Reading a nanobody interface on a heme-binding protein, one variant at a time

The target is a heme-binding protein from Pseudomonadota; the sequence shown may be a single domain of it. The binder is a nanobody, a single antibody domain that contacts its target mainly through three loops, CDR1, CDR2 and CDR3. Both chains are numbered sequentially from their first residue.

Target sequence: MGLNLAIAITDDGGHLIAFERADATPFLAAEVAINKAWTAASFGLDTMIWNQVVAQPATAPLANHPRVMPVGGGVPIVVGGRVVGGIGISGGAAQQDHDMAVAALEAAGLEVSK

Starting nanobody: QVQLQESGGGLVQPGGSLRLSCAASGRTFRIFFGSWFRQAPGKEREFVAVALGGGDHAFYADSVQGRFTVSRDDAKNTVYLQMNSLKPEDTAVYYCAILGVSGGRLSYDYWGQGTQVTVSA

Modelled complex:
């Protein structure tokens, strides 16, 4: 559609197991996609929700972690109520990235939004 | 134009085995997910299995754990489901889904008409 995306899948230990980007994708978006997947898989929480978490005074310091990416576009991959990995997408607006990640999981028949 | 073709279903006795195939036609892409789900009459569609990435990252519904194995042939854009020790409760139409990525773009493949698996007691 005209977006230059980076798309990442991690396992439940946060290890990258699939990644692809368009040639024109900015290099920051590649790292952001990977860290979105990592962040979502860590606590089983959408990075869109993480954005709200780091807005609170008690948890704001988590945004300083070198890998926490509290920007929409990361969604945990859940099977049987267990987090088995994360998907991370970057290259659009945060809401667009989030919606694409959700759509990918729904297209695969996987649980979303618990 | 990316419609998946499920095949390999049939009638088997309890304890038997079947291997399902799910092939995508059209363009070449890298498979990020390959998944299977099923729907029995009068029931909601149920997750069966998923293979993530390019490795051995496969996960299963509790009801099929240890009996079913998902695998992929990325060169053929094909996902497989090996079903062993089949039970009457495995009777359903089986569907697949593939999330593909090419050049940093998502390709959502729509499942087709499915393949019927019937396990008769």
């Amino acid at each position: 559609m005209g977006l230059n995306l980076a798309i990442a899948i991690t396992d439940d230990g946060g290890h990258l197991i699939a990644f692809e980007r368009a040639d024109a994708t900015p290099f920051l978006a590649a790292e952001v996609a990977i860290n979105k997947a990592w962040t979502a898989a860590s606590f089983g929480l959408d990075t869109m929700i993480w954005n709200q978490v780091v807005a609170q005074p008690a948890t704001a310091p988590l945004a300083n972690h070198p890998r926490v990416m509290p920007v929409g576009g990361g969604v945990p991959i859940v099977v049987g109520g267990r987090v088995v990995g994360g998907i991370g997408i970057s290259g659009g607006a945060a809401q667009q990235d989030h919606d694409m990640a959700v759509a990918a999981l729904e297209a695969a028949g996987l649980e979303v939004s618990k | 134009q990316v419609q998946l073709q499920e095949s390999g279903g049939g009638l088997v006795q309890p304890g038997g085995s079947l291997r399902l195939s799910c092939a995508a036609s059209g363009r070449t892409f890298r498979i990020f997910f390959g998944s299977w789900f099923r729907q029995a009459p009068g029931k909601e569609r149920e997750f069966v299995a998923v293979a993530l990435g390019g490795g051995d990252h496969a996960f299963y519904a509790d009801s099929v754990q240890g009996r079913f194995t998902v695998s992929r042939d990325d060169a053929k854009n094909t996902v497989y489901l090996q079903m062993n020790s089949l039970k009457p409760e495995d009777t359903a139409v089986y569907y697949c889904a593939i999330l593909g990525v090419s050049g940093g773009r998502l390709s959502y493949d729509y499942w087709g008409q499915g393949t019927q698996v019937t396990v008769s007691a």

The site on the target combined three surfaces. Strands supplied a mostly greasy face, with Ile7, Ile9, Ile17, Ala18, Ile77, Val79 and Val84, edged by the charged residues Glu20, Arg21 and Arg82. A helix near the end of the chain added Met100, Ala103, Ala104, Leu105, Ala107 and Ala108, followed by Gly109 and Leu110. The loop at the start of the chain, Met1 to Leu5, formed another edge.

In the starting nanobody, Phe32 and Phe33 of CDR1 lay against the strands, and Phe33 also reached the helix. Val50, Leu52 and Phe59 of CDR2 covered Leu110, Ile77, Val79 and Val84. In CDR3, Tyr108 lay along the helix alanines, while Val101 and Leu106 met Ile7. Polar contacts framed this greasy center: the side chains of Arg30 and Ser35 hydrogen-bonded to the backbones of target Phe19 and Ala108.

The structures and the direction of every binding change were computed, and no measurement has confirmed them.

Each variant below was built on the parent, meaning the best design so far. Mutations were carried forward only when a variant replaced its parent.

1. The first variant combined L52F in CDR2 with A97Y and L99F in CDR3. In the parent, Leu52 packed on target Ile77, Ala97 on Ala108 and Leu99 on Ala104. The modelled interface deteriorated, and the parent was kept. Phe52 added contact with Ile9, Tyr97 with Ala107 and Phe99 with Ile7, but Phe33 lost Leu105, Val50 lost Leu110 and Val101 lost Ile7. The larger side chains may have crowded their neighbors, gaining contact locally while disturbing it nearby.

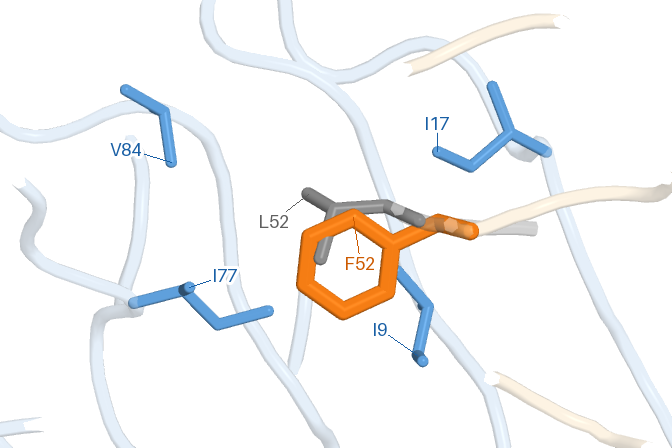
Close-up of L52F beside target residues Ile9, Ile17, Ile77 and Val84, with the old side chain in gray, the new one in orange and the target's residues in blue. The close-ups each come from a single predicted structure, whose polar contacts are dashed; the text goes by what most predictions agree on, which may be fewer bonds.

2. The next variant paired F32Y in CDR1 with G103M in CDR3. Phe32 had packed on target Ile7, Ile9, Ala18, Phe19 and Glu20, and the backbone of Gly103 had hydrogen-bonded to Glu20. A large predicted loss followed, so the parent remained in place. The model gave no reliable placement for this variant, leaving no new contacts to interpret. Tyrosine adds a polar hydroxyl to phenylalanine's ring, which may suit this largely greasy patch poorly, though G103M could equally have contributed.

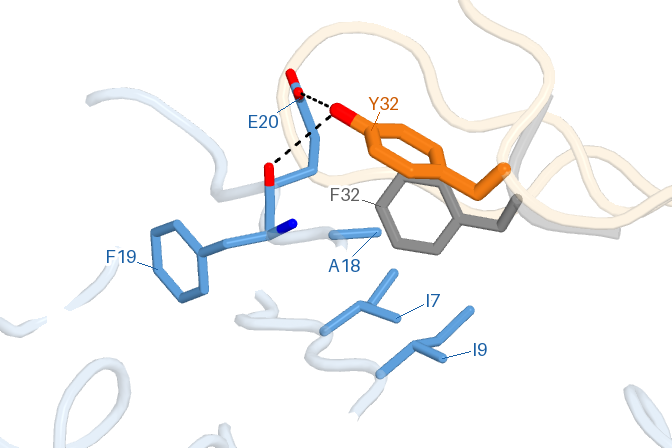
Close-up of F32Y beside target residues Ile7, Ile9, Ala18, Phe19 and Glu20.

3. Here H57R in CDR2 was joined by G103L and R105Y in CDR3. His57 had packed on target Ile17, Gly103 had its backbone hydrogen bond to Glu20, and Arg105 had only light contact with the loop at Met1, Gly2 and Leu3 and with Ile7. This variant was predicted to bind more weakly than the parent, which was retained. Arg57 turned to Asp11 and formed a salt bridge, Leu103 preserved the backbone hydrogen bond, and Tyr105 still touched the loop only lightly. The contacts do not explain the loss; they show only that a new salt bridge did not guarantee a predicted gain.

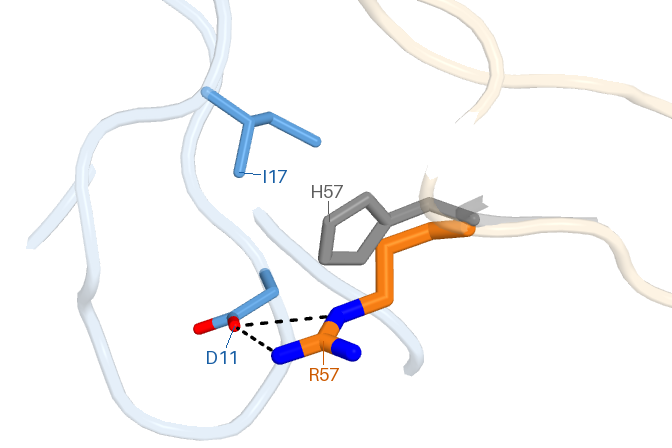
Close-up of H57R beside target residues Asp11 and Ile17.

4. Three loops changed together in R30Y, V50T and V101T. The Arg30 side chain had hydrogen-bonded to the backbone of target Phe19, Val50 had packed on Leu110, and Val101 had packed on Ile7 and Glu20. The combination was predicted to be very harmful, and none of it was carried forward. No dependable arrangement emerged from the model, so the new contacts are unknown. One possible factor is that the two threonines placed polar hydroxyls where valines had met greasy Leu110 and Ile7.

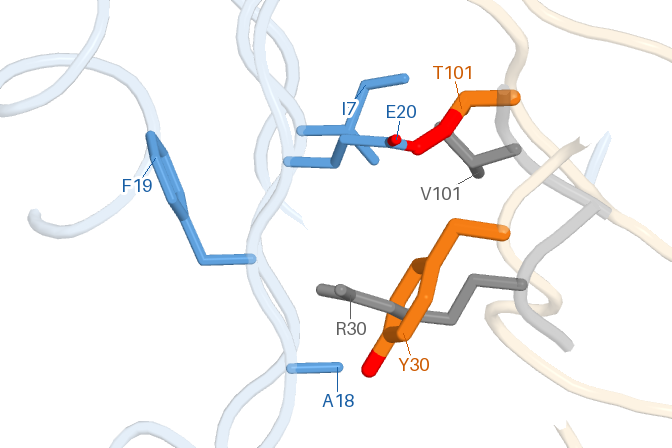
Close-up of R30Y and V101T beside target residues Ile7, Ala18, Phe19 and Glu20.

5. F32L in CDR1, F59I in CDR2 and R105N in CDR3 formed the next variant. Phe32 had its broad contact with target Ile7, Ile9, Ala18, Phe19 and Glu20; Phe59 packed on Val79 and Val84; Arg105 lay lightly on the first loop and Ile7. The mutations were expected to reduce affinity, and the parent stood. Leu32 held on to Ile9 alone, Ile59 kept both valines, and Asn105 merely grazed Leu3, while Phe33 gained Ile87. Leucine's smaller reach probably accounts for the lost contacts at position 32, but the model does not show which mutation caused the predicted loss.

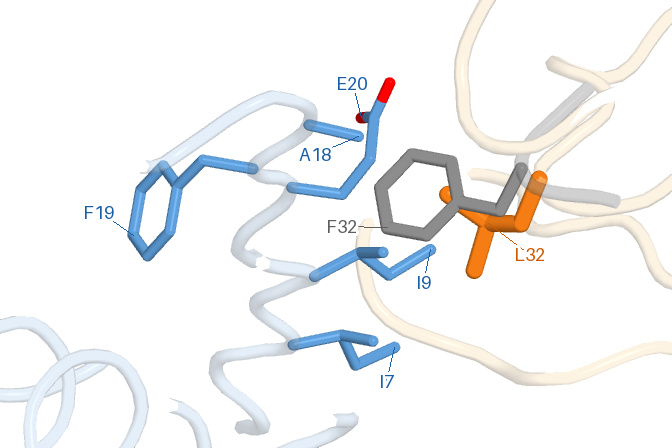
Close-up of F32L beside target residues Ile7, Ile9, Ala18, Phe19 and Glu20.

6. F32Y returned, this time with S102R and R105F in CDR3. Phe32 was still the broad greasy contact described above, Ser102 lightly touched target Glu20, and Arg105 rested loosely on Met1, Gly2, Leu3 and Ile7. The modelled interface deteriorated greatly, leaving the parent unchanged. Again the model could not place the variant reliably. The tyrosine hydroxyl on a mainly greasy patch remains a plausible contributor, although F32Y was never tested alone.

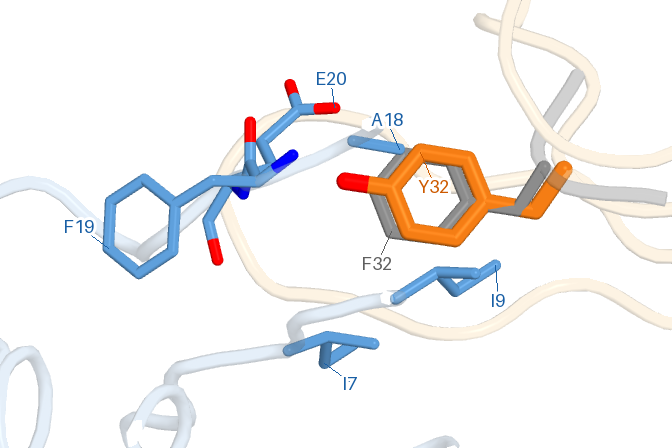
Close-up of F32Y, in the variant with S102R and R105F, beside target residues Ile7, Ile9, Ala18, Phe19 and Glu20.

7. Two CDR3 mutations, R105L and Y108A, were combined. Arg105 had made only light contacts, whereas Tyr108 had packed on target Ala103, Ala104 and Ala107 and its side chain had hydrogen-bonded to the backbone of Met100. The result was a predicted loss, and the parent was not replaced. Neither Leu105 nor Ala108 kept a steady contact with the target. Alanine has neither tyrosine's aromatic ring nor its hydroxyl, a likely reason for the bare stretch of helix, though R105L changed at the same time.

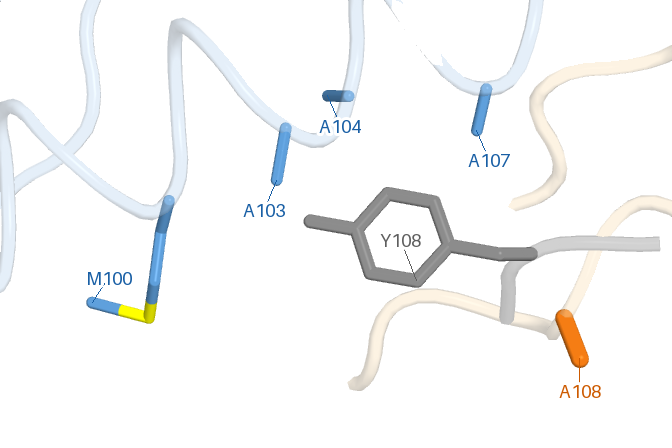
Close-up of Y108A beside target residues Met100, Ala103, Ala104 and Ala107.

8. This variant carried G53R in CDR2 with V101G and R105N in CDR3. Gly53 had lightly touched target Ile17 and Ala18, Val101 had packed on Ile7 and Glu20, and Arg105 had its loose hold on the first loop. It was predicted to be harmful, so the parent continued. Arg53 packed on Ile17, and Leu52 also gained that residue, but Gly101 only brushed Glu20, Asn105 stayed loose, and Phe32 lost Phe19. Glycine has no side chain with which to replace valine's packing, which may have contributed.

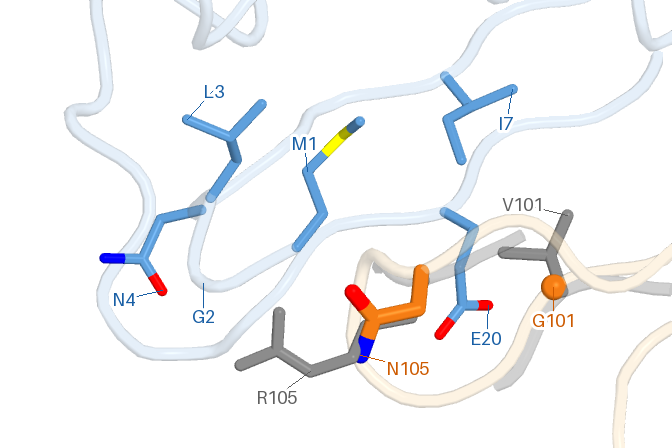
Close-up of R105N and V101G beside target residues Met1, Gly2, Leu3, Asn4, Ile7 and Glu20.

9. V101P, S102R and R105F altered three nearby CDR3 positions. Val101 had packed on target Ile7 and Glu20, Ser102 had lightly touched Glu20, and Arg105 had rested on the first loop and Ile7. The variant was predicted to bind more weakly, and the parent was kept. Pro101 retained Glu20 but lost Ile7, Phe105 packed on Leu3, and Phe32 lost Glu20. Arg102 formed no salt bridge with nearby Glu20, so its added charge had no visible payoff; the contacts do not isolate a cause.

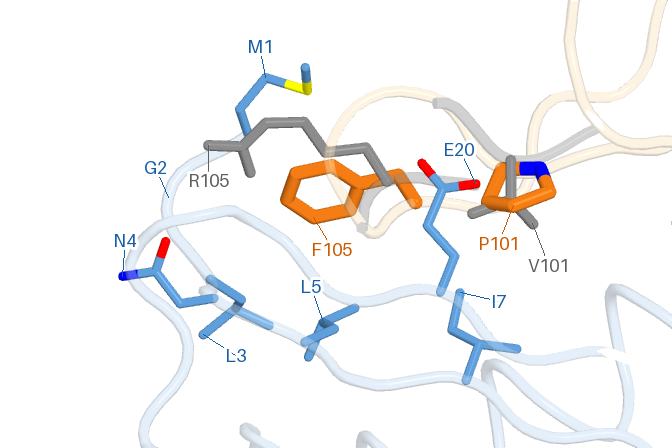
Close-up of R105F and V101P beside target residues Met1, Gly2, Leu3, Asn4, Leu5, Ile7 and Glu20.

10. The next set was F32V in CDR1, L52V in CDR2 and R105Q in CDR3. Phe32 had covered target Ile7, Ile9, Ala18, Phe19 and Glu20, Leu52 had packed on Ile77, and Arg105 had made only light contacts. The modelled interface improved, and this variant became the new parent with all three mutations. Val32 packed only on Ile9, Val52 met Ile9 and Ile17, and Gln105 packed on Gly2 while its side chain hydrogen-bonded to the backbone of Leu3. Elsewhere, Arg30 gained Glu20, Phe47 gained Gly109, and Phe59 exchanged Val79 for Ile77; Val101 lost Ile7. Glutamine's polar side chain, longer than asparagine's, may have suited the loop, but the gain belongs to the set.

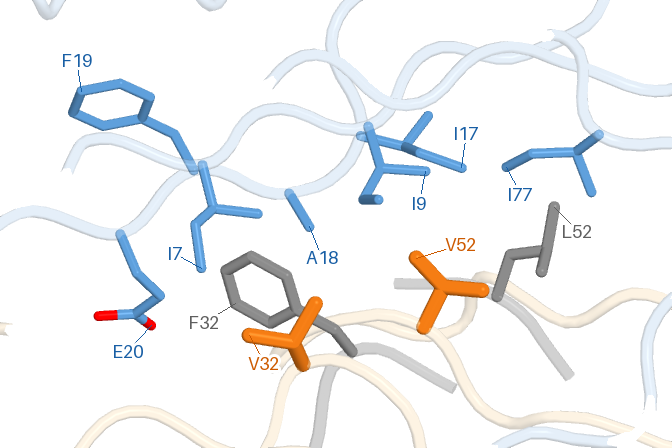
Close-up of F32V and L52V beside target residues Ile7, Ile9, Ile17, Ala18, Phe19, Glu20 and Ile77.

11. On this new parent, F33R in CDR1 was combined with L99F and Q105Y in CDR3. Phe33 now packed on target Ile9, Ile87, Leu105 and Ala108, Leu99 on Ala104, and Gln105 held the first loop. A severe predicted loss resulted, and the parent was retained. The nanobody adopted a different pose: Arg33 packed on Leu45 and Ile49 and formed a salt bridge with Asp46, Phe99 met Val75 and Pro76, and Tyr105 met Gly109 and Leu110. A charged arginine probably fits poorly in Phe33's greasy surroundings, which may have favored the shift.

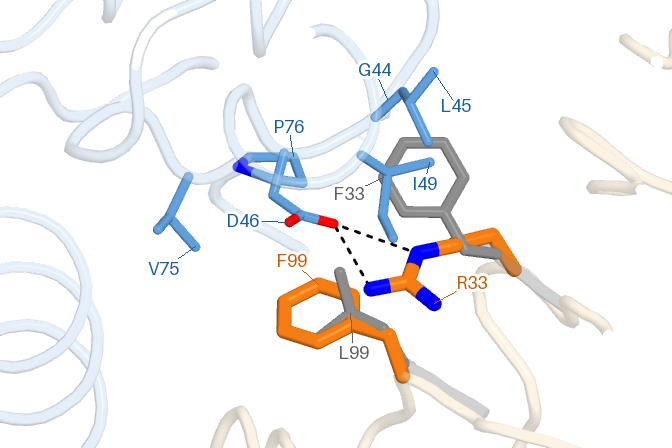
Close-up of F33R and L99F, with the old binder laid onto the new pose, beside target residues Gly44, Leu45, Asp46, Ile49, Val75 and Pro76.

12. L99V and G104D were introduced together in CDR3. Leu99 had packed on target Ala104, and Gly104 had lightly touched Leu3, Asn4, Leu5 and Ala22. The variant was predicted to bind more tightly, and both mutations passed into the new parent. Val99 packed on Ala104 and Ala107, while Asp104 stayed in light contact with the loop and Ala22. Arg30 gained a side-chain hydrogen bond to the backbone of Arg21, and Phe33 gained Leu110, although Tyr108 lost Ala104. Compact valine may have settled well against the small helix alanines; the separate effect of G104D is unknown.

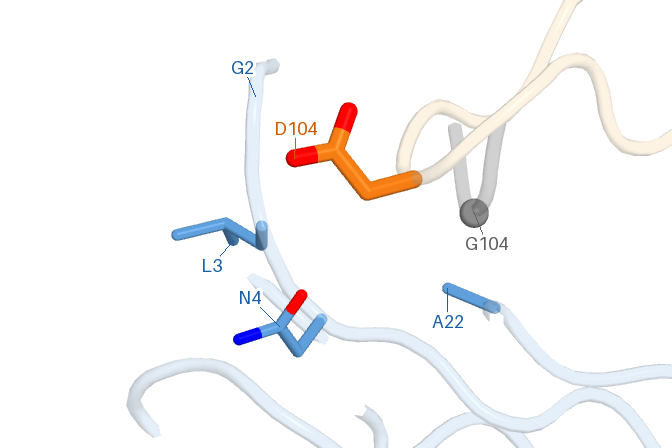
Close-up of G104D beside target residues Gly2, Leu3, Asn4 and Ala22.

13. S35L in CDR1, F59H in CDR2 and D109E in CDR3 came next. The Ser35 side chain had hydrogen-bonded to the backbone of target Ala108 and also packed there, Phe59 had packed on Ile77 and Val84, and Asp109 had lightly touched Ala107. The combination was expected to reduce affinity sharply, and the parent was unchanged. The model offered no trustworthy new placement. Leucine cannot make serine's side-chain hydrogen bond, one likely cost among three simultaneous changes.

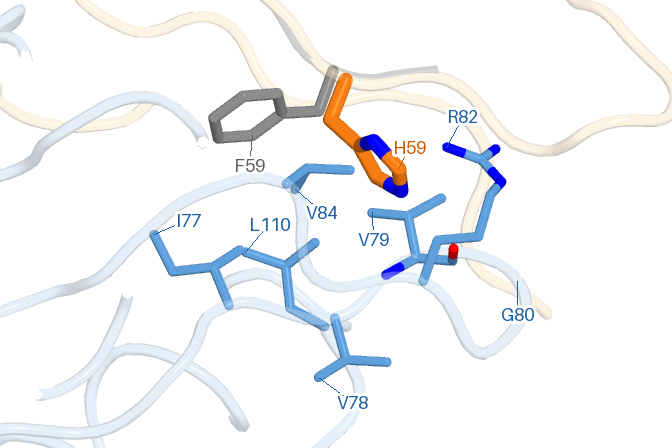
Close-up of F59H, with the variant laid onto the earlier design's pose, beside target residues Ile77, Val78, Val79, Gly80, Arg82, Val84 and Leu110.

14. F59W in CDR2 was tested with D104V in CDR3. Phe59 had packed on target Ile77 and Val84, and Asp104 had made light contacts with the first loop and Ala22. Together they were predicted to be harmless, with essentially no change, and the parent was kept. Trp59 spread over Ile17, Ile77, Val79 and Val84, and Val104 packed on Leu3 and Ala22. Tryptophan's larger aromatic surface plausibly explains its wider contact, but why this brought no predicted gain is not evident.

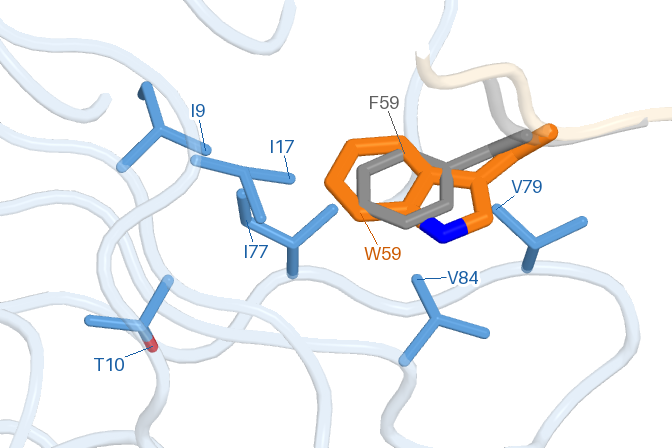
Close-up of F59W beside target residues Ile9, Thr10, Ile17, Ile77, Val79 and Val84.

15. F33Y in CDR1 was joined by Y108K and D109P in CDR3. Phe33 had packed on target Ile9, Leu105, Ala108 and Leu110, Tyr108 on Ala103 and Ala107, and Asp109 had lightly touched Ala107. The variant was predicted to bind far more weakly, so its parent survived. No settled interface was available to read. Lysine lacks the aromatic ring that Tyr108 laid against the helix, a possible contributor that the other two mutations prevent us from isolating.

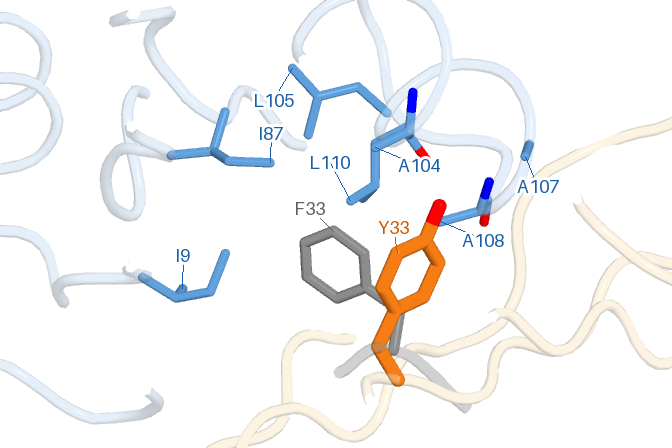
Close-up of F33Y, with the variant laid onto the earlier design's pose, beside target residues Ile9, Ile87, Ala104, Leu105, Ala107, Ala108 and Leu110.

16. The last variant placed isoleucine at three positions: F59I in CDR2, and D104I and D109I in CDR3. Phe59 had packed on target Ile77 and Val84, while Asp104 and Asp109 had made only light contacts. There was a large predicted loss, and the parent was not replaced. Ile59 shifted to Val79 and Leu110, Ile104 packed on Asn4 and Ala22, and Ile109 had no steady contact. Tyr108 gained Ala104 and Tyr110 gained Ala107, so the contact pattern does not explain the size of the loss.

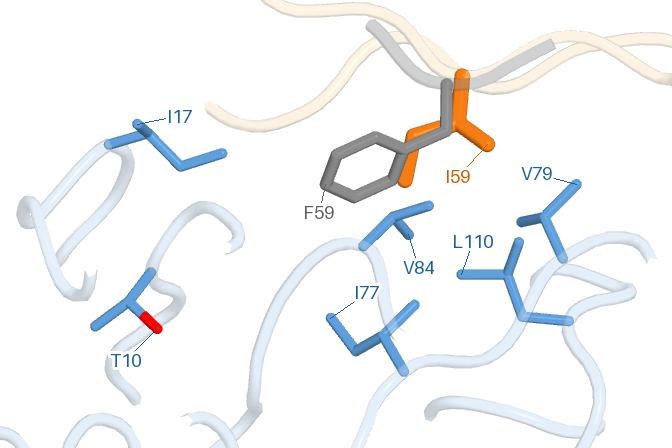
Close-up of F59I beside target residues Thr10, Ile17, Ile77, Val79, Val84 and Leu110.

The best design overall was therefore the parent established by variant 12. It carried F32V, L52V, L99V, G104D and R105Q, and was predicted to bind much more tightly than the starting nanobody.

Final nanobody: QVQLQESGGGLVQPGGSLRLSCAASGRTFRIVFGSWFRQAPGKEREFVAVAVGGGDHAFYADSVQGRFTVSRDDAKNTVYLQMNSLKPEDTAVYYCAIVGVSGDQLSYDYWGQGTQVTVSA

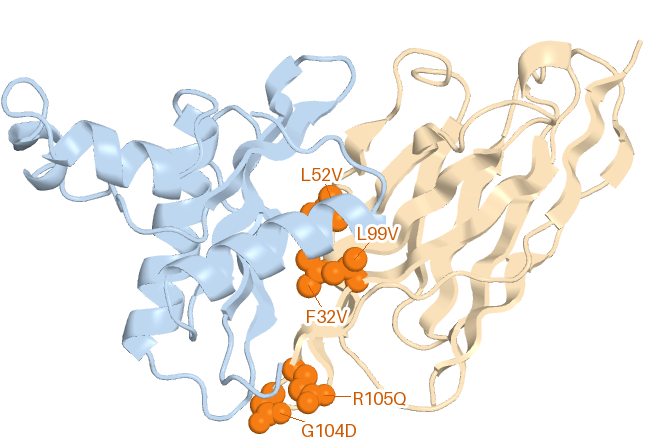
The whole final complex, with the target in pale blue, the binder in pale orange and the side chains that differ from the start shown as orange spheres.

What this target wants from a binder

The predictions favor a greasy center. Phe33 bridges target Ile9, Leu105, Ala108 and Leu110, and both variants that changed it were much worse in prediction, though other mutations accompanied each. Phe59 covers Ile77 and Val84. Tryptophan there was tolerated alongside D104V, while the sets containing isoleucine or histidine lost ground, so a large aromatic side chain looks the safer choice.

Compact greasy side chains appear to suit positions 32, 52 and 99. Valine at each belonged to an improving set, whereas phenylalanine at 52 or 99 appeared only in losing ones. At 32, tyrosine accompanied two large losses and leucine a plain one. Valine at 101 also merits keeping: threonine, glycine and proline all came in losing sets.

Polar groups are favored at the rim, where they have partners. In the final model, Arg30 pairs with Glu20 and reaches the backbone of Arg21, Ser35 holds the backbone of Ala108, and binder Asp62 forms a salt bridge with Arg82. Gln105 suits the first loop better, in prediction, than the tyrosine, phenylalanine, leucine or asparagine tried there, always in company. Tyr108 should stay aromatic against the helix alanines, since alanine and lysine both came with losses.

The predictions advise against placing charge in the greasy center, swapping out Ser35 or Arg30 lightly, or counting contacts as proof of improvement. Because every variant combined mutations, each of these lessons is a lead to test one position at a time.